Target, a bacterial carbonic anhydrase: MAKGKFGTSINCMDGRVQLPMIDWMKENFGVDYVDMVTEPGPDKIVSSCSPGRLRGIQEKVKISVDKHGSKHVVIAGHDDCAGHPVSREKHIEDIKAAMQVIKGWGLPVSIYGVWINSAWQVELIDTIEAA

Starting binder, a nanobody (VHH): EVQLVESGGGLVQPGGSLRLSCAASGFTFSYYAMSWVRQAPGKGLEWIGRINIIGETKYNPSLKSLVTISRDNSKNTLYLQMNSLRAEDTATYYCARGEIGGYYAFDIWGQGTTVTVSS

The predicted pose of the binder on its target:
């Protein structure tokens, strides 16, 4: 049984975003630890519903929720993302679509879509509260 | 356009209580952690506490028993309840967006409201 409060982040493997995401989640959700579920450009991967890669992400998120008690799941896109080299506007579209896919997993969590900007600051874009 | 406006300051007797308000506009208030900070005359800034986006509070340990921070996201308003006030609590009280020591500390400030504790 893991001690402490956990949150879950689905963000890019890009090293520039790890500490900003961890710090933002600790500040805003009062969690002690963040389970980092990384892929290159995960806003694209989740929003596109590609079965193989999506399932891997989903399995890790479910472990974070079921085993660590995470109540907060973040899906992030970021500036200058090699895995998803598109505009901020397209990233925002994909983040919101990914939030709907995650909602469909039926987990007892609140879902947050965020953009990590060129100054490596986390901007909250949208929320879906737990049912 | 982005604004924080404090109100509710004034003269209060020692032992009294006071509730300050901070009205937010021009941004999505519910998306941000919010802090209260004060500055006594001739002194530096002193962080009072913060409330995060899920409503959890954290306080300066020296003030923890004297203050309560709350928020009403439907009214875009942050509150500071102060009890058992003393002369040393005389200060200008500011609300600020963010958390002390946090990644995004204090990018937006209010103009302040003055509290005077005096007989």
């Amino acid at each position: 049984m893991a001690k402490g409060k956990f949150g879950t982040s689905i963000n890019c493997m890009d090293g520039r975003v790890q500490l900003p995401m961890i710090d933002w989640m600790k500040e805003n959700f009062g969690v002690d630890y963040v389970d980092m579920v990384t892929e290159p450009g995960p806003d694209k991967i989740v929003s596109s519903c590609s079965p193989g890669r999506l399932r891997g992400i989903q399995e890790k998120v479910k472990i974070s929720v079921d085993k660590h008690g995470s109540k907060h799941v973040v899906i992030a896109g970021h500036d200058d993302c090699a895995g998803h080299p598109v505009s901020r506007e397209k990233h925002i579209e994909d983040i919101k679509a990914a939030m709907q896919v995650i909602k469909g997993w039926g987990l007892p969590v609140s879902i947050y879509g965020v953009w990590i900007n060129s100054a490596w600051q986390v901007e909250l874009i949208d929320t879906i509260e737990a049912a | 356009e982005v604004q924080l406006v404090e109100s509710g300051g004034g003269l209060v007797q020692p032992g009294g209580s006071l509730r300050l308000s901070c009205a937010a506009s021009g941004f999505t208030f519910s998306y941000y952690a919010m802090s209260w900070v004060r500055q006594a005359p001739g002194k530096g800034l002193e962080w009072i506490g913060r409330i995060n986006i899920i409503g959890e509070t954290k306080y300066n340990p020296s003030l923890k028993s004297l203050v309560t921070i709350s928020r009403d996201n439907s009214k875009n308003t942050l509150y500071l309840q102060m009890n058992s006030l003393r002369a040393e609590d005389t200060a200008t009280y500011y609300c600020a967006r963010g958390e002390i020591g946090g990644y995004y500390a204090f990018d937006i400030w209010g103009q302040g409201t003055t509290v005077t504790v005096s007989s």

Residues are numbered sequentially along each chain, not by an antibody scheme. The target site joins a helical stretch, including Asp23, Trp24, Glu27, Asn28 and Phe29, to strands carrying His72, Tyr112 and Gln121 through Thr127, with Lys5 and Gly30 in nearby loops. The nanobody meets it with its binding loops, CDR1, CDR2 and CDR3. Nothing here is measured in a laboratory: structures and binding effects alike are computed predictions. Each variant is made from, and compared with, the best design so far, called the parent.

## Variant 1: positions 31 and 56

What does p.Tyr31Val + p.Glu56Leu do to the starting design?

The pair is predicted to be very harmful. In the parent, Tyr31 of CDR1 rests against target Leu124 and Ile125, and Glu56 of CDR2 forms a salt bridge with target Lys5. Valine has less reach and leucine has no charge, so both contacts may suffer, but the variant cannot be placed reliably on the target.

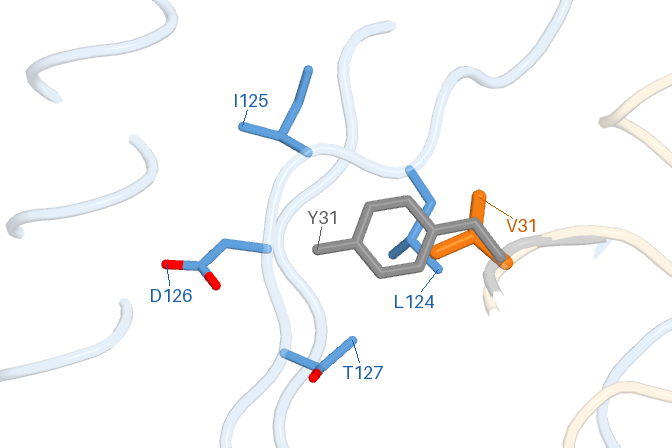
The p.Tyr31Val mutation is overlaid on the parent's pose near target Leu124 and Ile125, with the old side chain gray, the new one orange and target residues blue. In every panel, a dashed line is a polar contact in that particular model; some don't hold up in repeat predictions, and the text doesn't count them.

## Variant 2: positions 52 and 56

How does p.Asn52Tyr + p.Glu56Thr, entirely within CDR2, fare?

It too is predicted to be very harmful, and its position on the target is uncertain. The parent's Asn52 lies against target Asn28, where a tyrosine ring may be too bulky. Threonine, being neutral, cannot keep the salt bridge to target Lys5.

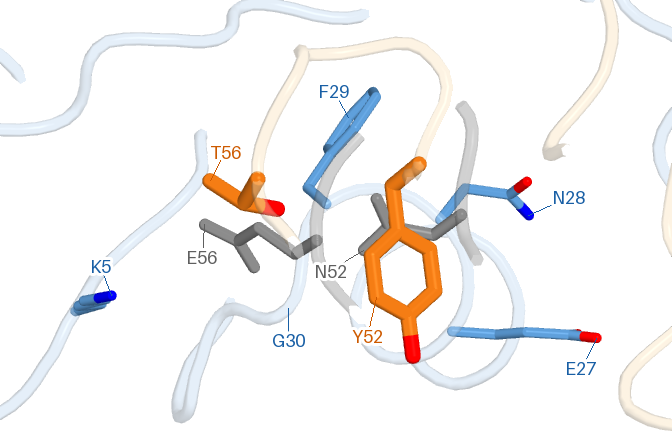
Here p.Asn52Tyr + p.Glu56Thr appears with target Lys5 and Glu27 through Gly30.

## Variant 3: positions 31 and 52

What about small polar side chains, as in p.Tyr31Ser + p.Asn52Ser?

The prediction is strongly harmful, with no dependable bound structure. Serine is probably too short to cover target Leu124 and Ile125 as tyrosine does, and may also fall short of target Asn28.

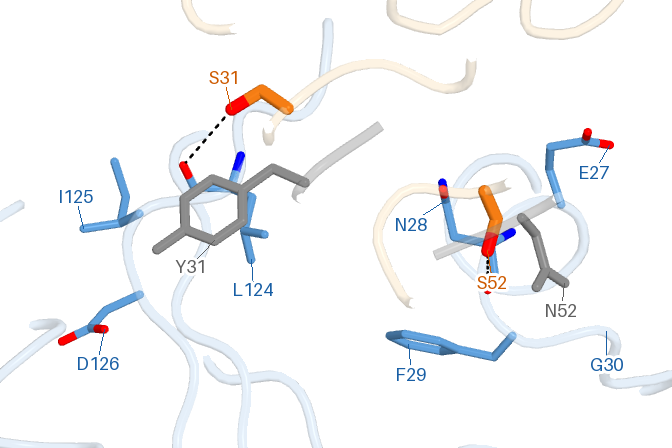
Target Asn28, Leu124 and Ile125 are drawn around p.Tyr31Ser + p.Asn52Ser.

## Variant 4: positions 31 and 52

Do the same positions accept the nonpolar p.Tyr31Phe + p.Asn52Val?

This pair is predicted to be harmful, though less so than the serines. Phenylalanine keeps a ring for target Leu124 and Ile125 but lacks the hydroxyl, while valine removes the amide beside target Asn28. The ring may soften the loss, although the modelled placement is too uncertain to tell.

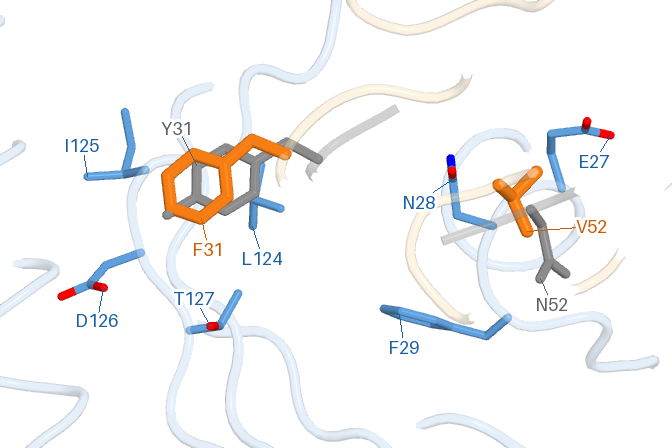
The view shows p.Tyr31Phe + p.Asn52Val with target Asn28, Leu124 and Ile125.

## Variant 5: positions 53 and 54

What happens when CDR2 takes p.Ile53Thr + p.Ile54Phe?

A very harmful effect is predicted, and no clear binding arrangement emerges. The parent's Ile53 nestles against target Trp24, Asn28 and Phe29, and its Ile54 against target Phe29 and His72. Threonine brings polarity to a largely aromatic patch and phenylalanine may crowd it, so either could be responsible.

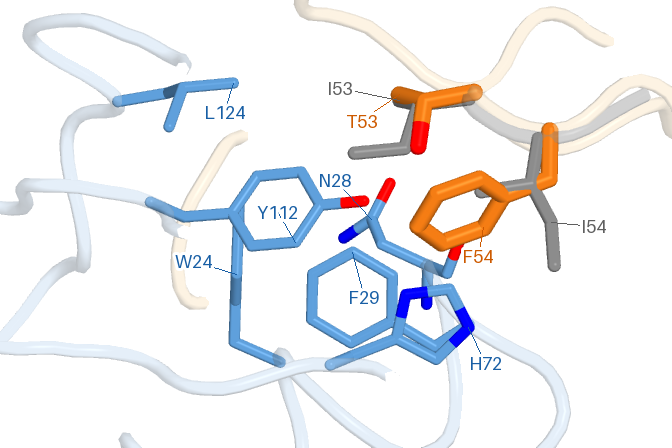
Overlaid on the parent's pose, p.Ile53Thr + p.Ile54Phe is shown with target Trp24, Phe29 and His72.

## Variant 6: positions 53 and 99

How does p.Ile53Met + p.Glu99Arg compare with the parent?

It is predicted to be harmful. Glu99 in CDR3 sits against the like-charged target Glu27, so arginine looks attractive, yet the variant has no trustworthy placement. Flexible methionine may fit target Trp24 and Phe29 less well than branched isoleucine, or arginine may itself be unsuitable.

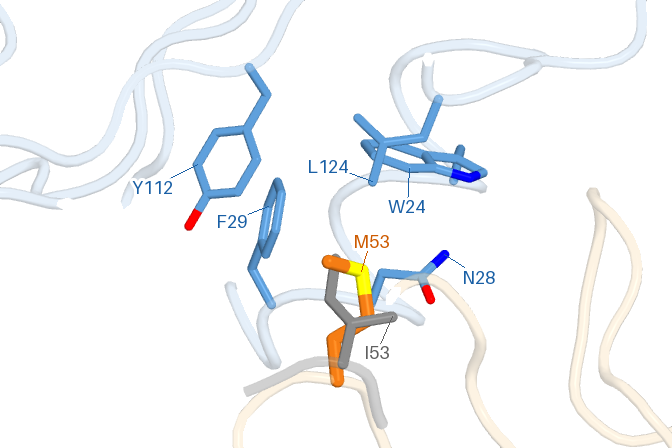
Target Trp24, Asn28 and Phe29 accompany p.Ile53Met.

## Variant 7: positions 56 and 100

What follows from p.Glu56Gln + p.Ile100Leu?

These mutations are predicted to be helpful, and both pass into the new parent. Gln56 trades the salt bridge with target Lys5 for a hydrogen bond to the backbone of target Gly30. In CDR3, Leu100 grazes target Gln121 and Val122, where isoleucine has no lasting contact. Either may contribute to the gain, which comes even though binder Tyr103 loses touch with target Pro20 and binder Tyr104 loses its hydrogen bond to the backbone of target Val122.

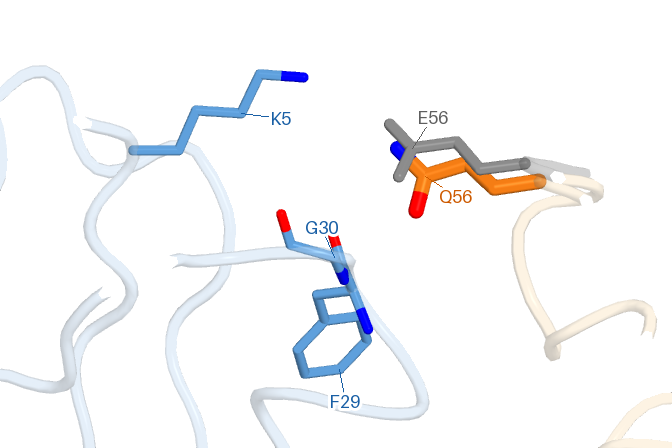
The p.Glu56Gln mutation is drawn with target Lys5, Phe29 and Gly30.

## Variant 8: positions 31 and 53

How does the new parent respond to p.Tyr31Lys + p.Ile53Leu?

The combination is predicted to be very harmful and leaves the binding geometry unresolved. Lysine would put a charge beside the hydrophobic target Leu124 and Ile125. Leucine branches differently from isoleucine, which may spoil the fit against target Trp24 and Phe29.

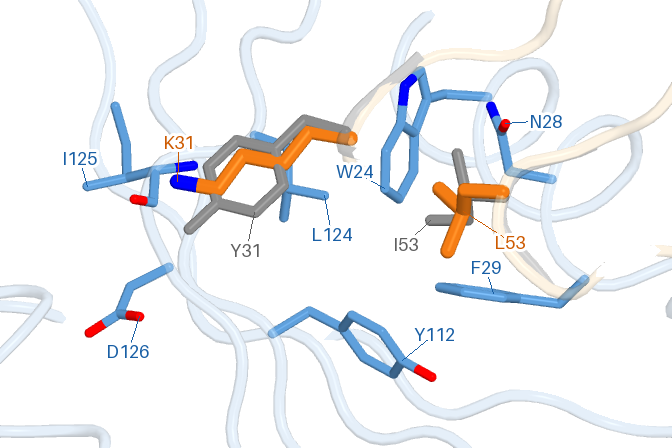
Laid onto the parent's pose, p.Tyr31Lys + p.Ile53Leu appears with target Trp24, Phe29, Leu124 and Ile125.

## Variant 9: positions 52 and 99

What is the effect of p.Asn52Trp + p.Glu99Lys?

It is predicted to be severely harmful, with no reliable placement. In this parent, Asn52 hydrogen-bonds to the backbone of target Glu27 and Asn28, an arrangement that bulky tryptophan is unlikely to reproduce. Binder Glu99 now has no persistent target contact, so the contacts say little about lysine's role.

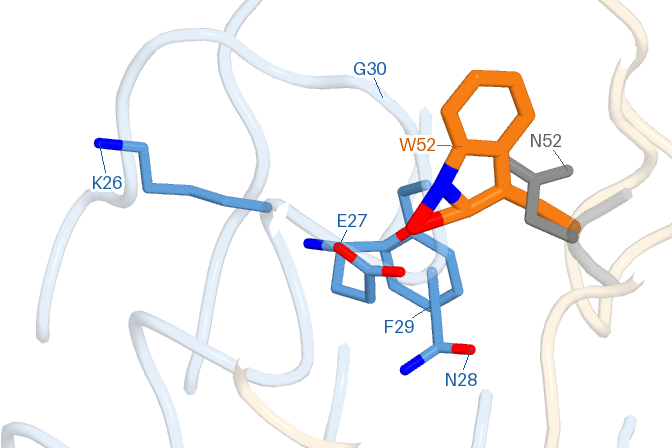
Target Lys26 through Gly30 are shown beside p.Asn52Trp.

## Variant 10: positions 50 and 100

Does p.Arg50Ser + p.Leu100His make a difference?

The pair is predicted to be harmless but no real improvement, so the parent stays. Serine in CDR2 gives up the salt bridge from Arg50 to target Glu27. His100 goes beyond leucine's light touch, leaning on target Gln121 and making a backbone hydrogen bond to target Trp24. Loss and gain may cancel, or both may be minor.

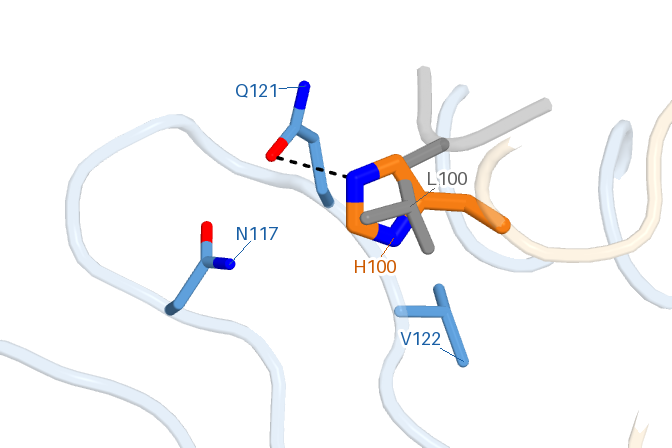
The close-up shows p.Leu100His with target Asn117, Gln121 and Val122.

## Variant 11: positions 31 and 100

Where does p.Tyr31Gly + p.Leu100Arg lead?

The predicted result is harmful. Gly31 only brushes target Trp24 and Leu124, while Arg100 settles against target Gln121 and binder Ile53 gains a backbone hydrogen bond to target Asn28. These additions seem not to repay the loss of the ring over target Leu124 and Ile125.

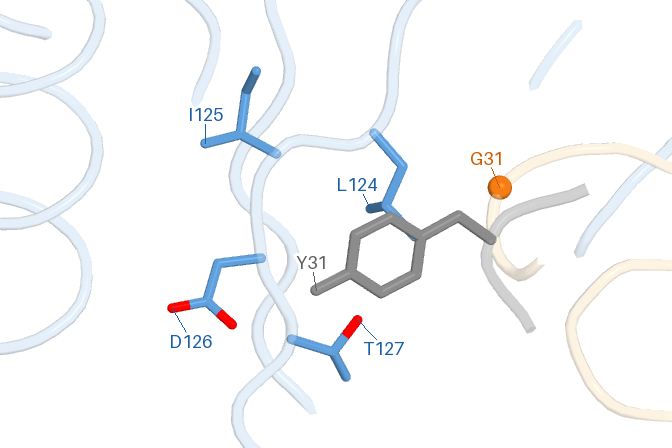
Here p.Tyr31Gly is seen with target Leu124 through Thr127.

## Variant 12: positions 50 and 52

How do the chemically close substitutions p.Arg50Lys + p.Asn52Asp fare?

They are predicted to be very harmful, and the bound structure is uncertain. Aspartate lacks asparagine's side-chain hydrogen-bond donor and would bring negative charge near target Glu27. Lysine stays positive but may not match the geometry of arginine's salt bridge to that residue.

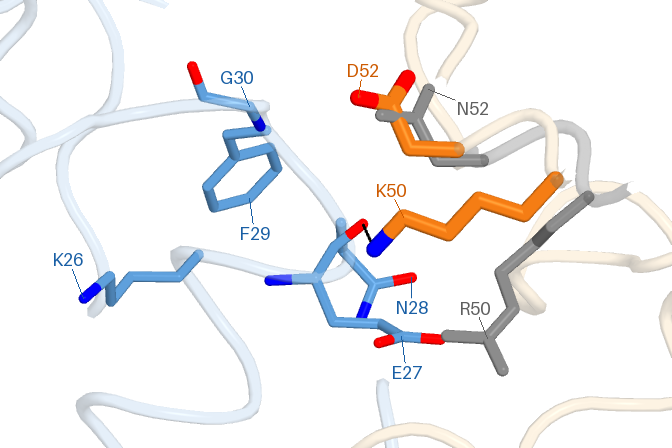
Target Lys26 through Gly30 are drawn with p.Arg50Lys + p.Asn52Asp.

## Variant 13: positions 33 and 106

What comes of enlarging side chains through p.Ala33Ile + p.Phe106Tyr?

This variant is predicted to be helpful and becomes the parent. In CDR1, Ala33 scarcely reaches target Asn28, whereas isoleucine lies against both Glu27 and Asn28, plausibly filling spare room. Position 106 in CDR3 has no stable target contact before or after, though an indirect contribution is possible. Binder Gln56 also gains a hydrogen bond to the backbone of target Phe29, and binder Tyr103 now rests on target Glu27.

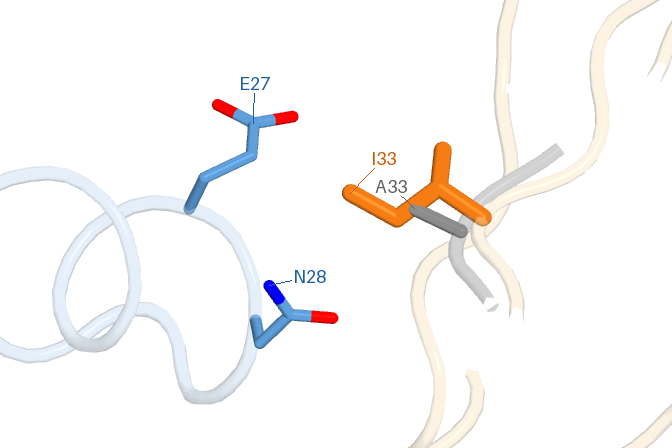
The p.Ala33Ile mutation appears beside target Glu27 and Asn28.

## Variant 14: positions 31 and 54

What does p.Tyr31His + p.Ile54Val bring to this parent?

The predicted effect is very harmful. His31 touches target Leu124 and hydrogen-bonds to its backbone, but loses tyrosine's contact with target Ile125. Val54 keeps target Phe29 but no longer reaches target His72. Lost packing from the smaller side chains appears to outweigh the new bond.

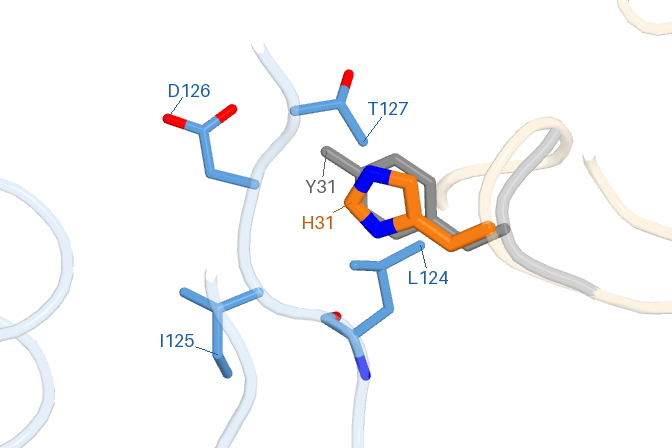
Target Leu124 through Thr127 accompany p.Tyr31His.

## Variant 15: positions 55 and 102

What if glycines in CDR2 and CDR3 are replaced, as in p.Gly55Ser + p.Gly102Asn?

The pair is predicted to be helpful, and both mutations are kept. Neither position holds a consistent target contact before or after, so contacts do not explain the gain. Replacing flexible glycines might steady the loops.

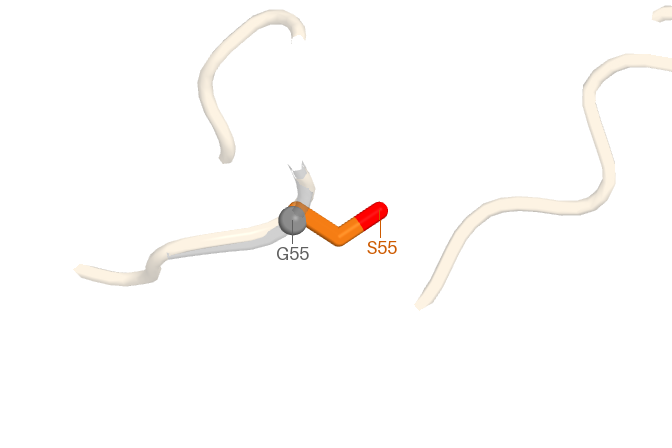
The p.Gly55Ser mutation is shown with no target residue close enough to draw.

## The resulting design

Variant 15 is the best overall, and its predicted binding is far better than that of the start, with a confidently modelled interface. It carries p.Ala33Ile + p.Gly55Ser + p.Glu56Gln + p.Ile100Leu + p.Gly102Asn + p.Phe106Tyr.

Its sequence: EVQLVESGGGLVQPGGSLRLSCAASGFTFSYYIMSWVRQAPGKGLEWIGRINIISQTKYNPSLKSLVTISRDNSKNTLYLQMNSLRAEDTATYYCARGELGNYYAYDIWGQGTTVTVSS

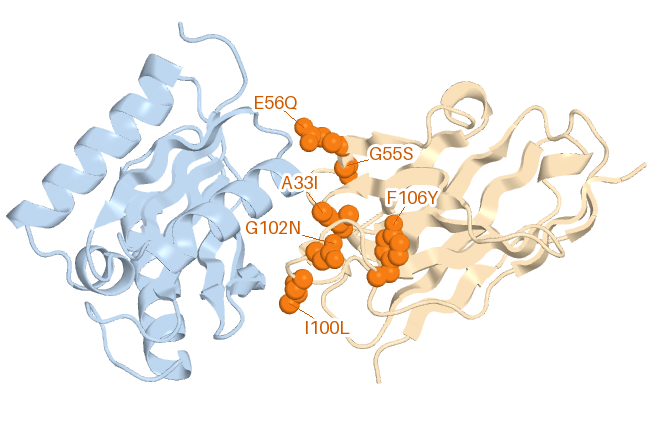
The whole final complex shows the target in pale blue and the binder in pale orange, with side chains that differ from the start as orange spheres.

## What does this target want from a binder?

The predictions favor well-fitted nonpolar surfaces: binder Tyr31 over target Leu124 and Ile125, where it finally also hydrogen-bonds to the Ile125 backbone, and binder Ile53 and Ile54 against the patch of target Trp24, Phe29 and His72. Along the target helix, they favor a branched hydrophobic residue at binder position 33 and the aromatic Tyr103. For polar contacts, they favor the neutral amides of binder Asn52 and Gln56, which bond to the target backbone from Glu27 to Gly30. Binder Arg50 pairs with target Glu27 and binder Leu100 meets target Gln121, but these positions seem more negotiable.

The predictions argue against replacing binder Tyr31, Asn52, Ile53 or Ile54, even conservatively, and offer no support for a positive charge at position 99. Every mutation comes paired with another, so these preferences for single positions remain inferences.